User: The target is a transglutaminase domain-containing protein from Gammaproteobacteria.

Target sequence: MSVWHDALENGLLPLEETGLYCDGMTYVISHLLRKADIPHRCYMGYVKDEKRGDLVAPHCWVEPEGDGDWIVDLRLRTWLGDDDEVPHAVFQLAGWSRFTYRG

Starting minibinder: NDAEFFRRLFQLALNTLELLADDFDDETIEKIPKHFVKFLRVFLKYLKENKVGPGELKFVMSDRQQKIIREFLKESDELREIFREFLKVIKN

Folding the sequences together gives this model.
Amino acid sequence: MSVWHDALENGLLPLEETGLYCDGMTYVISHLLRKADIPHRCYMGYVKDEKRGDLVAPHCWVEPEGDGDWIVDLRLRTWLGDDDEVPHAVFQLAGWSRFTYRG
Amino acid sequence: NDAEFFRRLFQLALNTLELLADDFDDETIEKIPKHFVKFLRVFLKYLKENKVGPGELKFVMSDRQQKIIREFLKESDELREIFREFLKVIKN
């Protein structure tokens, strides 16, 4: 993980202490990124666990602009379990081939 | 360029704490300072690795953000230590 993305993750992690669902979480994250002048896109769609066949829909997440196909998603583990095999917070999707994000 | 991206992240971290300030309960107040400590550790790693000089990063903290940080500093020895180290780095 790059130092910038590691810092982004730790700056946003306090939000996991809220009770926000993925849509509210995405809204709040986008607000904070916009206020800090950090370009990004918000998505709504689904996430598929290709190993288990589980589908999470609807689901919302954020992708900061730039190289590396980064995802910001603090709420996937709410559906798929609090498990190290499930991606969380700020990550590159390429490192998580088990999961498909479609927005 | 790179320094500006990290300045934006510092602003992001402060704005996040400010947004959450009215929602602090007993469980949250212990976890939130720990998140900010981790943020500052990563941020200091950046400053050291990129040899960022003290004049290259200028941070603005609002009066409300300063009050929030002071309250967290009262509650966390770890935050006090890392924040003190942070101030030394940006002051130089």
């Amino acid at each position: 993980m790059s130092v910038w993305h590691d810092a982004l993750e730790n700056g946003l992690l306090p939000l996991e202490e809220t009770g926000l669902y993925c849509d509210g979480m995405t809204y709040v994250i986008s607000h904070l990124l916009r206020k800090a002048d950090i370009p990004h896109r918000c998505y709504m769609g689904y996430v598929k666990d290709e190993k288990r066949g589980d589908l999470v829909a609807p689901h919302c997440w954020v992708e900061p602009e730039g190289d590396g196909d980064w995802i910001v998603d603090l709420r996937l583990r709410t559906w798929l379990g609090d498990d190290d095999e499930v991606p969380h917070a700020v990550f590159q999707l390429a490192g998580w081939s088990r999961f498909t994000y479609r927005g | 360029n790179d320094a500006e991206f990290f300045r934006r992240l510092f602003q992001l971290a402060l704005n996040t704490l400010e947004l959450l300030a009215d929602d602090f309960d007993d469980e949250t107040i212990e976890k939130i300072p720990k998140h900010f400590v981790k943020f500052l550790r990563v941020f200091l790693k950046y400053l050291k690795e990129n040899k960022v000089g003290p004049g290259e990063l200028k941070f603005v903290m609002s009066d409300r953000q300063q009050k929030i940080i002071r309250e967290f500093l009262k509650e966390s020895d770890e935050l006090r230590e890392i924040f003190r180290e942070f101030l030394k780095v940006i002051k130089n």

How does this design sit on the target?

Expert: It uses two helices. On the first, Phe6, Leu9, Leu12, Thr16 and Leu20 follow a nonpolar strip that includes target Trp4, Leu8, Pro14 and Leu32. On the second, Phe39 and Val42 cover target Ala7, while Lys31 and His35 reach target Glu17. All structures and outcomes here are computed, with no measurements behind them.

User: What do F6S and L20E do to the binder?

Expert: Predicted binding is greatly reduced, so the starting design remains the current lead. Phe6 lay against target Val3 and Trp4, and Leu20 against target Pro14 and Leu15. The variant cannot be placed reliably, though a charge beside that nonpolar patch may be costly.

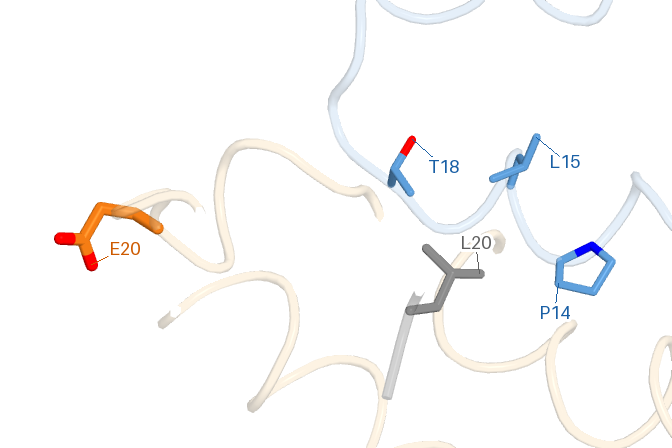
L20E overlaid on the earlier pose near target Pro14, Leu15 and Thr18, with the old side chain gray, the new orange and target residues blue. These views use one predicted model apiece and draw its polar contacts as dashes; the discussion ignores those that don't recur across predictions.

User: What about L12Q with K38R?

Expert: This pair reduces predicted binding and is dropped. Unlike leucine, binder Gln12 misses target Leu32 and Leu33, and its amide probably suits that greasy surface poorly. Arg38 touches target Asn10 as lysine did.

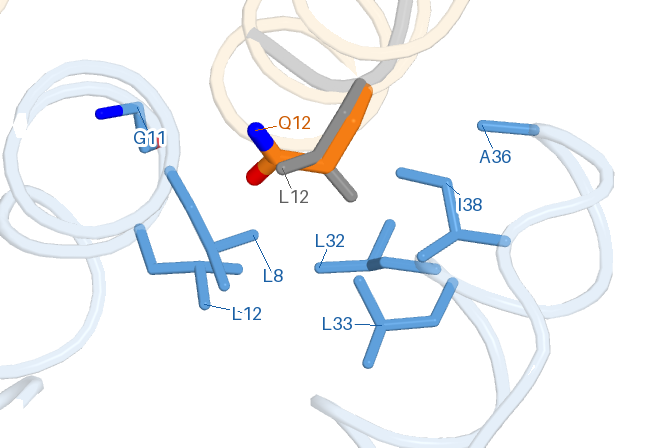
L12Q near target Leu12, Leu32, Leu33 and Ile38.

User: And L17Q with K31A?

Expert: Predicted binding is reduced, so neither stays. Ala31 still touches target Glu17 but cannot form lysine's salt bridge, a possible cause. Binder position 17 has little target contact either way.

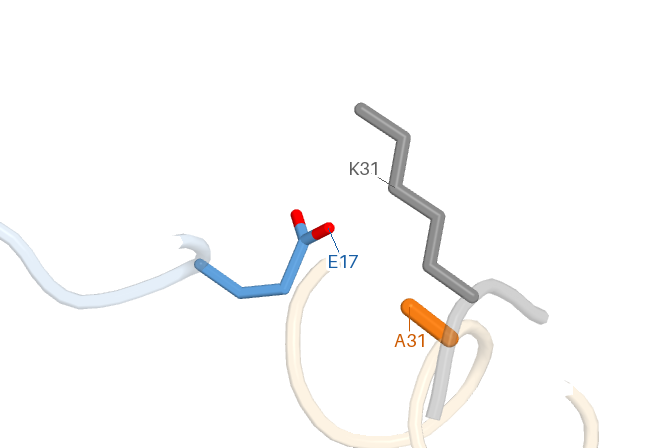
K31A beside target Glu17.

User: What does F24A do?

Expert: It improves predicted binding, making this the current lead. Neither side chain at this loop position touches the target steadily, so direct contacts offer no explanation. Elsewhere, binder Thr28 gains a hydrogen bond to the backbone of target Glu17.

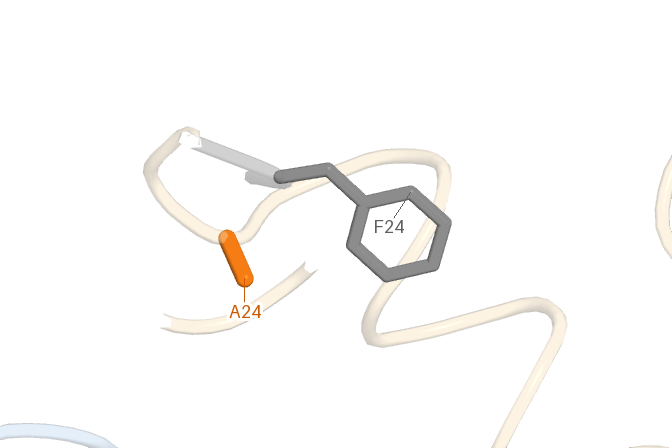
F24A, with the old binder overlaid on the new pose.

User: How about H35K and Y46I?

Expert: Together they reduce predicted binding and are discarded. Lys35 trades histidine's hydrogen bond to target Glu17 for salt bridges with target Glu16 and Glu17, so the ring's fit may matter more than charge. Ile46 keeps tyrosine's contact with target Val3.

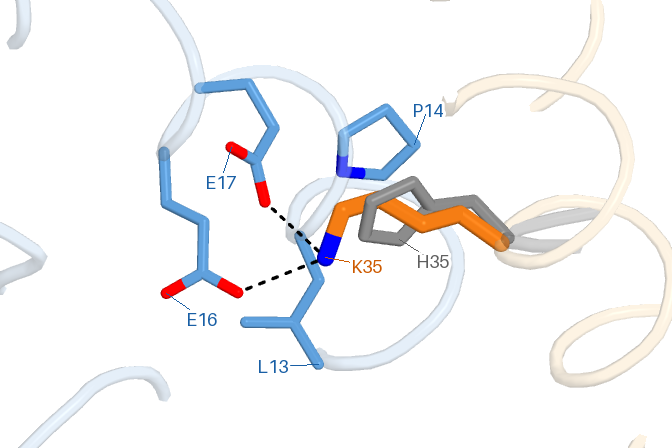
H35K near target Leu13, Pro14, Glu16 and Glu17.

User: What happens with N15D and L20A?

Expert: Predicted binding is improved, and both carry forward. Asn15 simply touched target Lys35, whereas negatively charged Asp15 forms a salt bridge with it. The smaller Ala20 keeps target Pro14 but releases target Leu15. The charge pair plausibly helps, though neither change is isolated.

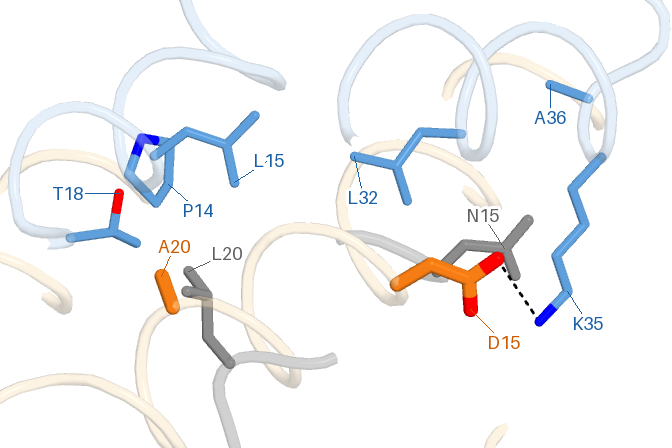
L20A and N15D with target Pro14, Leu15 and Lys35.

User: And T28A with Y46I?

Expert: This variant has improved predicted binding and becomes the current lead. Ala28 rests against target Glu17, which threonine only grazed in the previous lead, and alanine generally favors helices. Ile46 covers target Val3 and Trp4 as tyrosine did. Either change could be responsible.

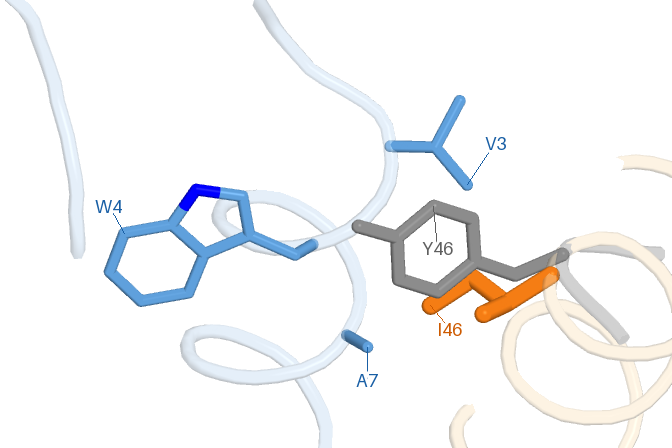
Y46I beside target Val3, Trp4 and Ala7.

User: What about V42W and I46M?

Expert: Predicted binding is reduced, and the current lead stands. Trp42 meets target Asp6 and Ala7 just as valine did, and Met46 retains target Val3 and Trp4. Binder Leu9 loses target Ala7, perhaps because tryptophan's bulk disturbs the fit.

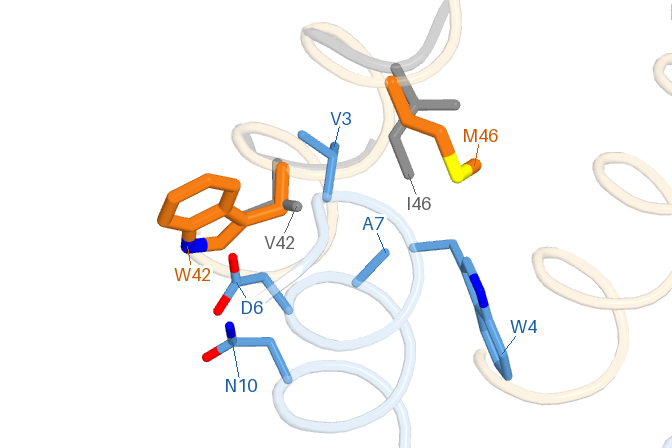
V42W and I46M near target Val3, Trp4, Asp6 and Ala7.

User: How do T16V and K38R fare?

Expert: They reduce predicted binding and are left behind. Val16 lacks threonine's hydroxyl but keeps target Gly11, Leu12, Pro14 and Leu15, while Arg38 loosens the contact with target Asn10. These small differences leave the cause unclear.

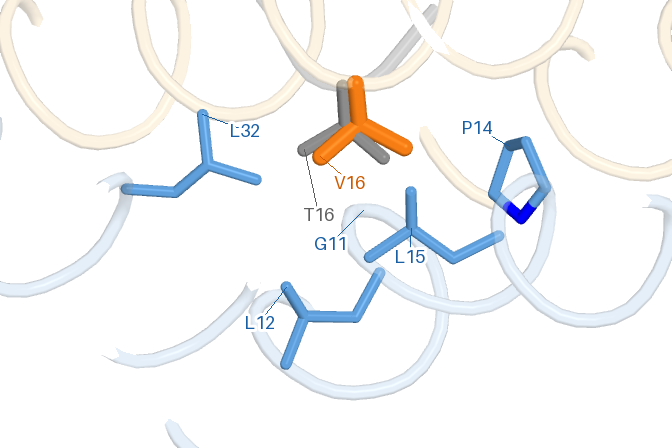
T16V among target Gly11, Leu12, Pro14 and Leu15.

User: And L12N with I32V?

Expert: Predicted binding is reduced, so both are dropped. Binder Leu12 sat among the target's leucines, and Ile32 against target Glu17. The binder now lies differently, with Asn12 on target Met44 and Val32 on target Ala57, possibly because it has lost a hydrophobic anchor.

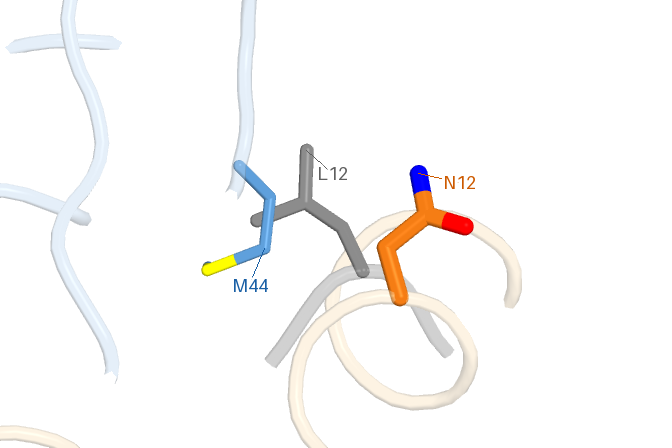
L12N near target Met44, with the old binder overlaid on the new pose.

User: What about F5R, R7I and K38R?

Expert: Predicted binding is essentially unchanged, and none is adopted. Arg5 keeps phenylalanine's contact with target Trp4 but loses target Ile38. Binder position 7 stays clear of the target, and Arg38 still meets target Asn10.

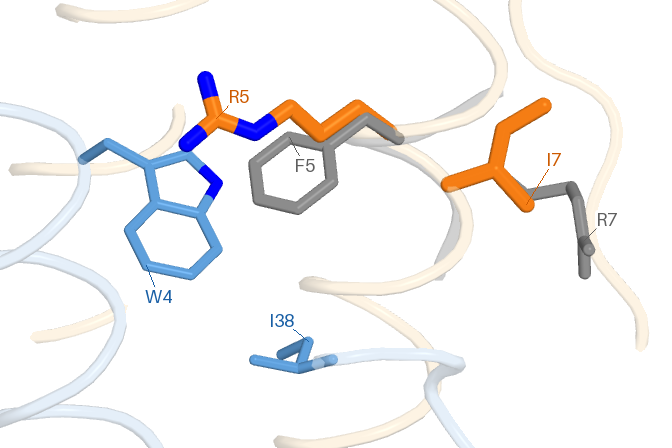
F5R and R7I with target Trp4 and Ile38.

User: And F5R, A28R and I46M?

Expert: These improve predicted binding, and all three enter the current lead. Arg28 adds a salt bridge with target Glu17 that alanine cannot make. Flexible Met46 reaches target Ala7 as well as Val3 and Trp4, while Arg5 stays on target Trp4. Both charge pairing and fuller packing may contribute.

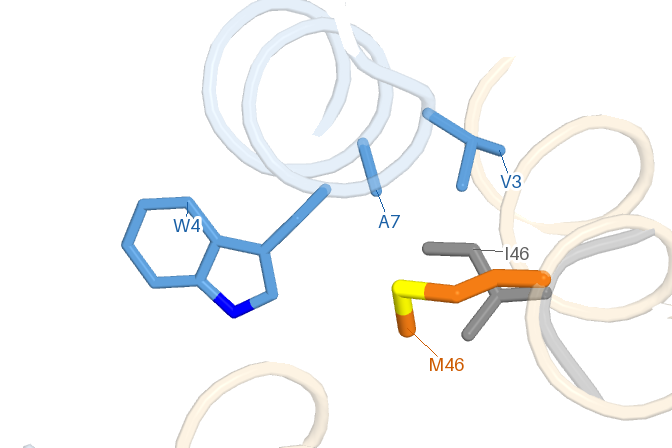
I46M beside target Val3, Trp4 and Ala7.

User: What do R8V, A13M and L19G do?

Expert: Predicted binding is sharply reduced, so the variant is discarded. Val8 loses arginine's salt bridge with target Asp37. Gly19 gives up leucine's contact with target Leu32 and may loosen the helix. Met13 reaches target Gly11 and Pro14, where alanine only brushed the former, but its bulk need not help.

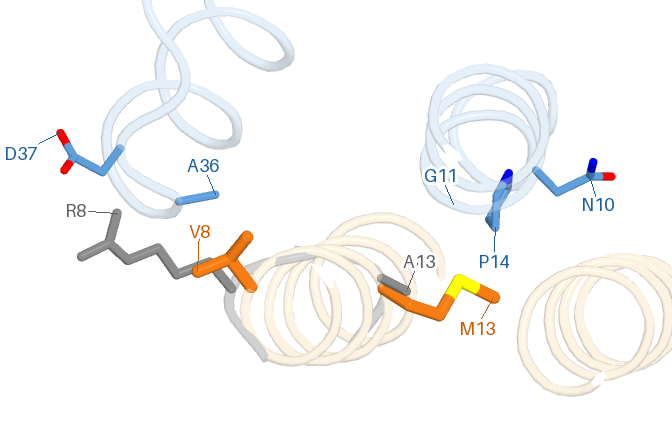
R8V and A13M near target Gly11, Pro14, Ala36 and Asp37.

User: How about V42I?

Expert: It leaves predicted binding about the same, so valine stays. Isoleucine keeps target Asp6 and Ala7 and adds target Asn10, suggesting room for one more carbon but no benefit.

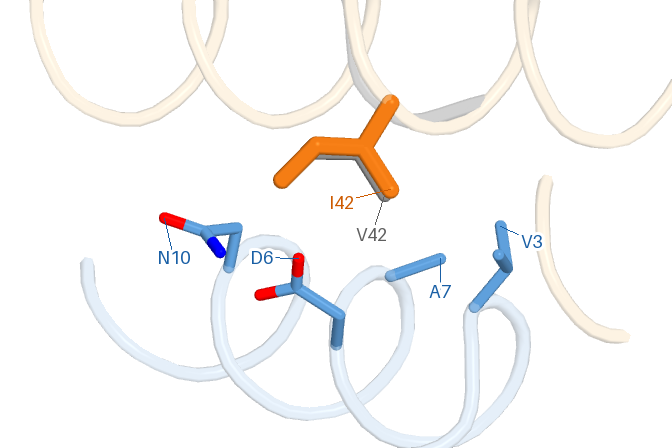
V42I near target Asp6, Ala7 and Asn10.

User: And R28L, F39E and M46I?

Expert: Predicted binding is greatly reduced, and none is kept. Leu28 loses the salt bridge with target Glu17, and Ile46 retains only target Val3. Glu39 gains a hydrogen bond to the backbone of target Gly11, but placing a charge where phenylalanine covered target Ala7 and Gly11 probably costs more.

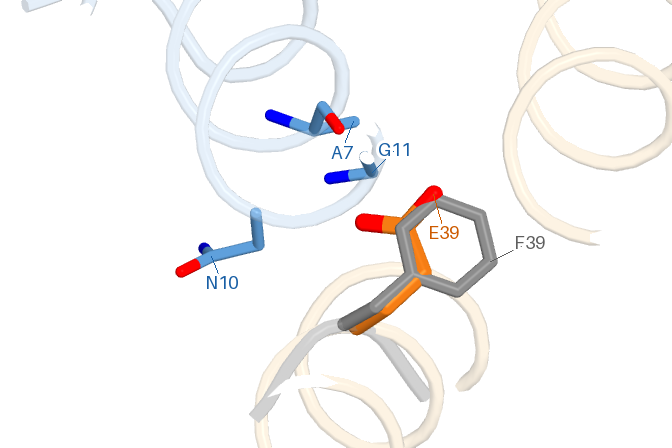
F39E against target Ala7, Asn10 and Gly11.

User: What does R5E do?

Expert: Predicted binding is effectively unchanged, so arginine remains. Glu5 still lies against target Trp4 and adds a hydrogen bond to it. The sign of the charge seems unimportant here.

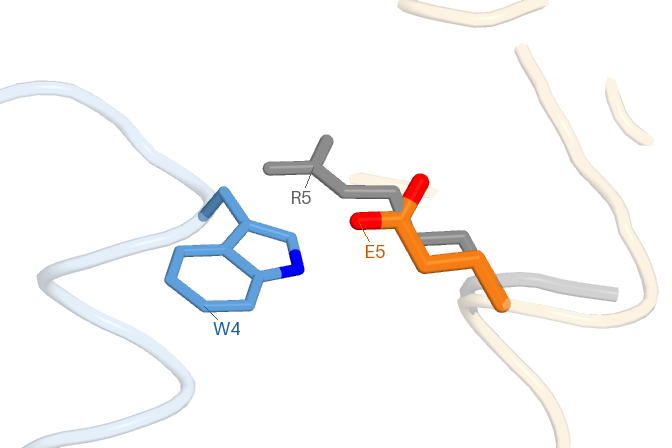
R5E beside target Trp4.

User: What about L12I, A13S and M46E?

Expert: They strongly reduce predicted binding and are dropped. Binder Ile12, branched differently from leucine, misses target Leu32 and Leu33. Glu46 loses target Trp4 and Ala7, a surface that probably disfavors charge. Ser13 grazes target Gly11 as alanine did.

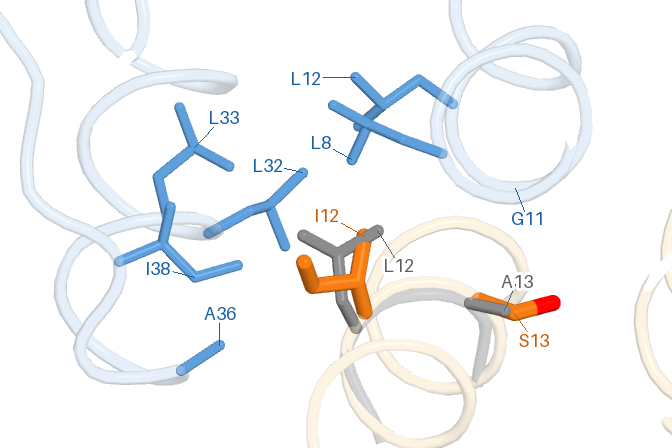
L12I and A13S near target Gly11, Leu12, Leu32 and Leu33.

User: Which design comes out best?

Expert: The one carrying F5R, N15D, L20A, F24A, T28R and Y46M relative to the start. Its predicted binding is greatly improved, and its interface is modelled with confidence.

Final sequence: NDAERFRRLFQLALDTLELAADDADDERIEKIPKHFVKFLRVFLKMLKENKVGPGELKFVMSDRQQKIIREFLKESDELREIFREFLKVIKN

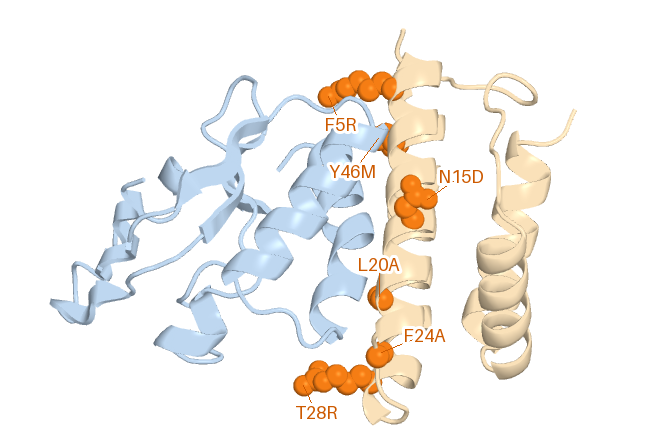
The final complex, with the target pale blue, the binder pale orange and side chains that differ from the start as orange spheres.

User: What does this target want from a binder?

Expert: The predictions favor a nonpolar core: binder Leu12 among the target's leucines, Leu9 and Met46 around target Trp4 and Ala7, and Phe39 over target Gly11. Binder Thr16 and His35 flank target Pro14. Around that core they favor complementary charges, with Arg8 at target Asp37, Asp15 at target Lys35 and Arg28 at target Glu17. On the binder, alanine suits positions 20 and 24, valine or isoleucine suits 42, and position 5 is tolerant.

Most changes come in groups, so individual blame is tentative. Still, the predictions favor avoiding polar or differently branched side chains at binder position 12, glutamate at 20, 39 or 46, glycine at 19 and tryptophan at 42.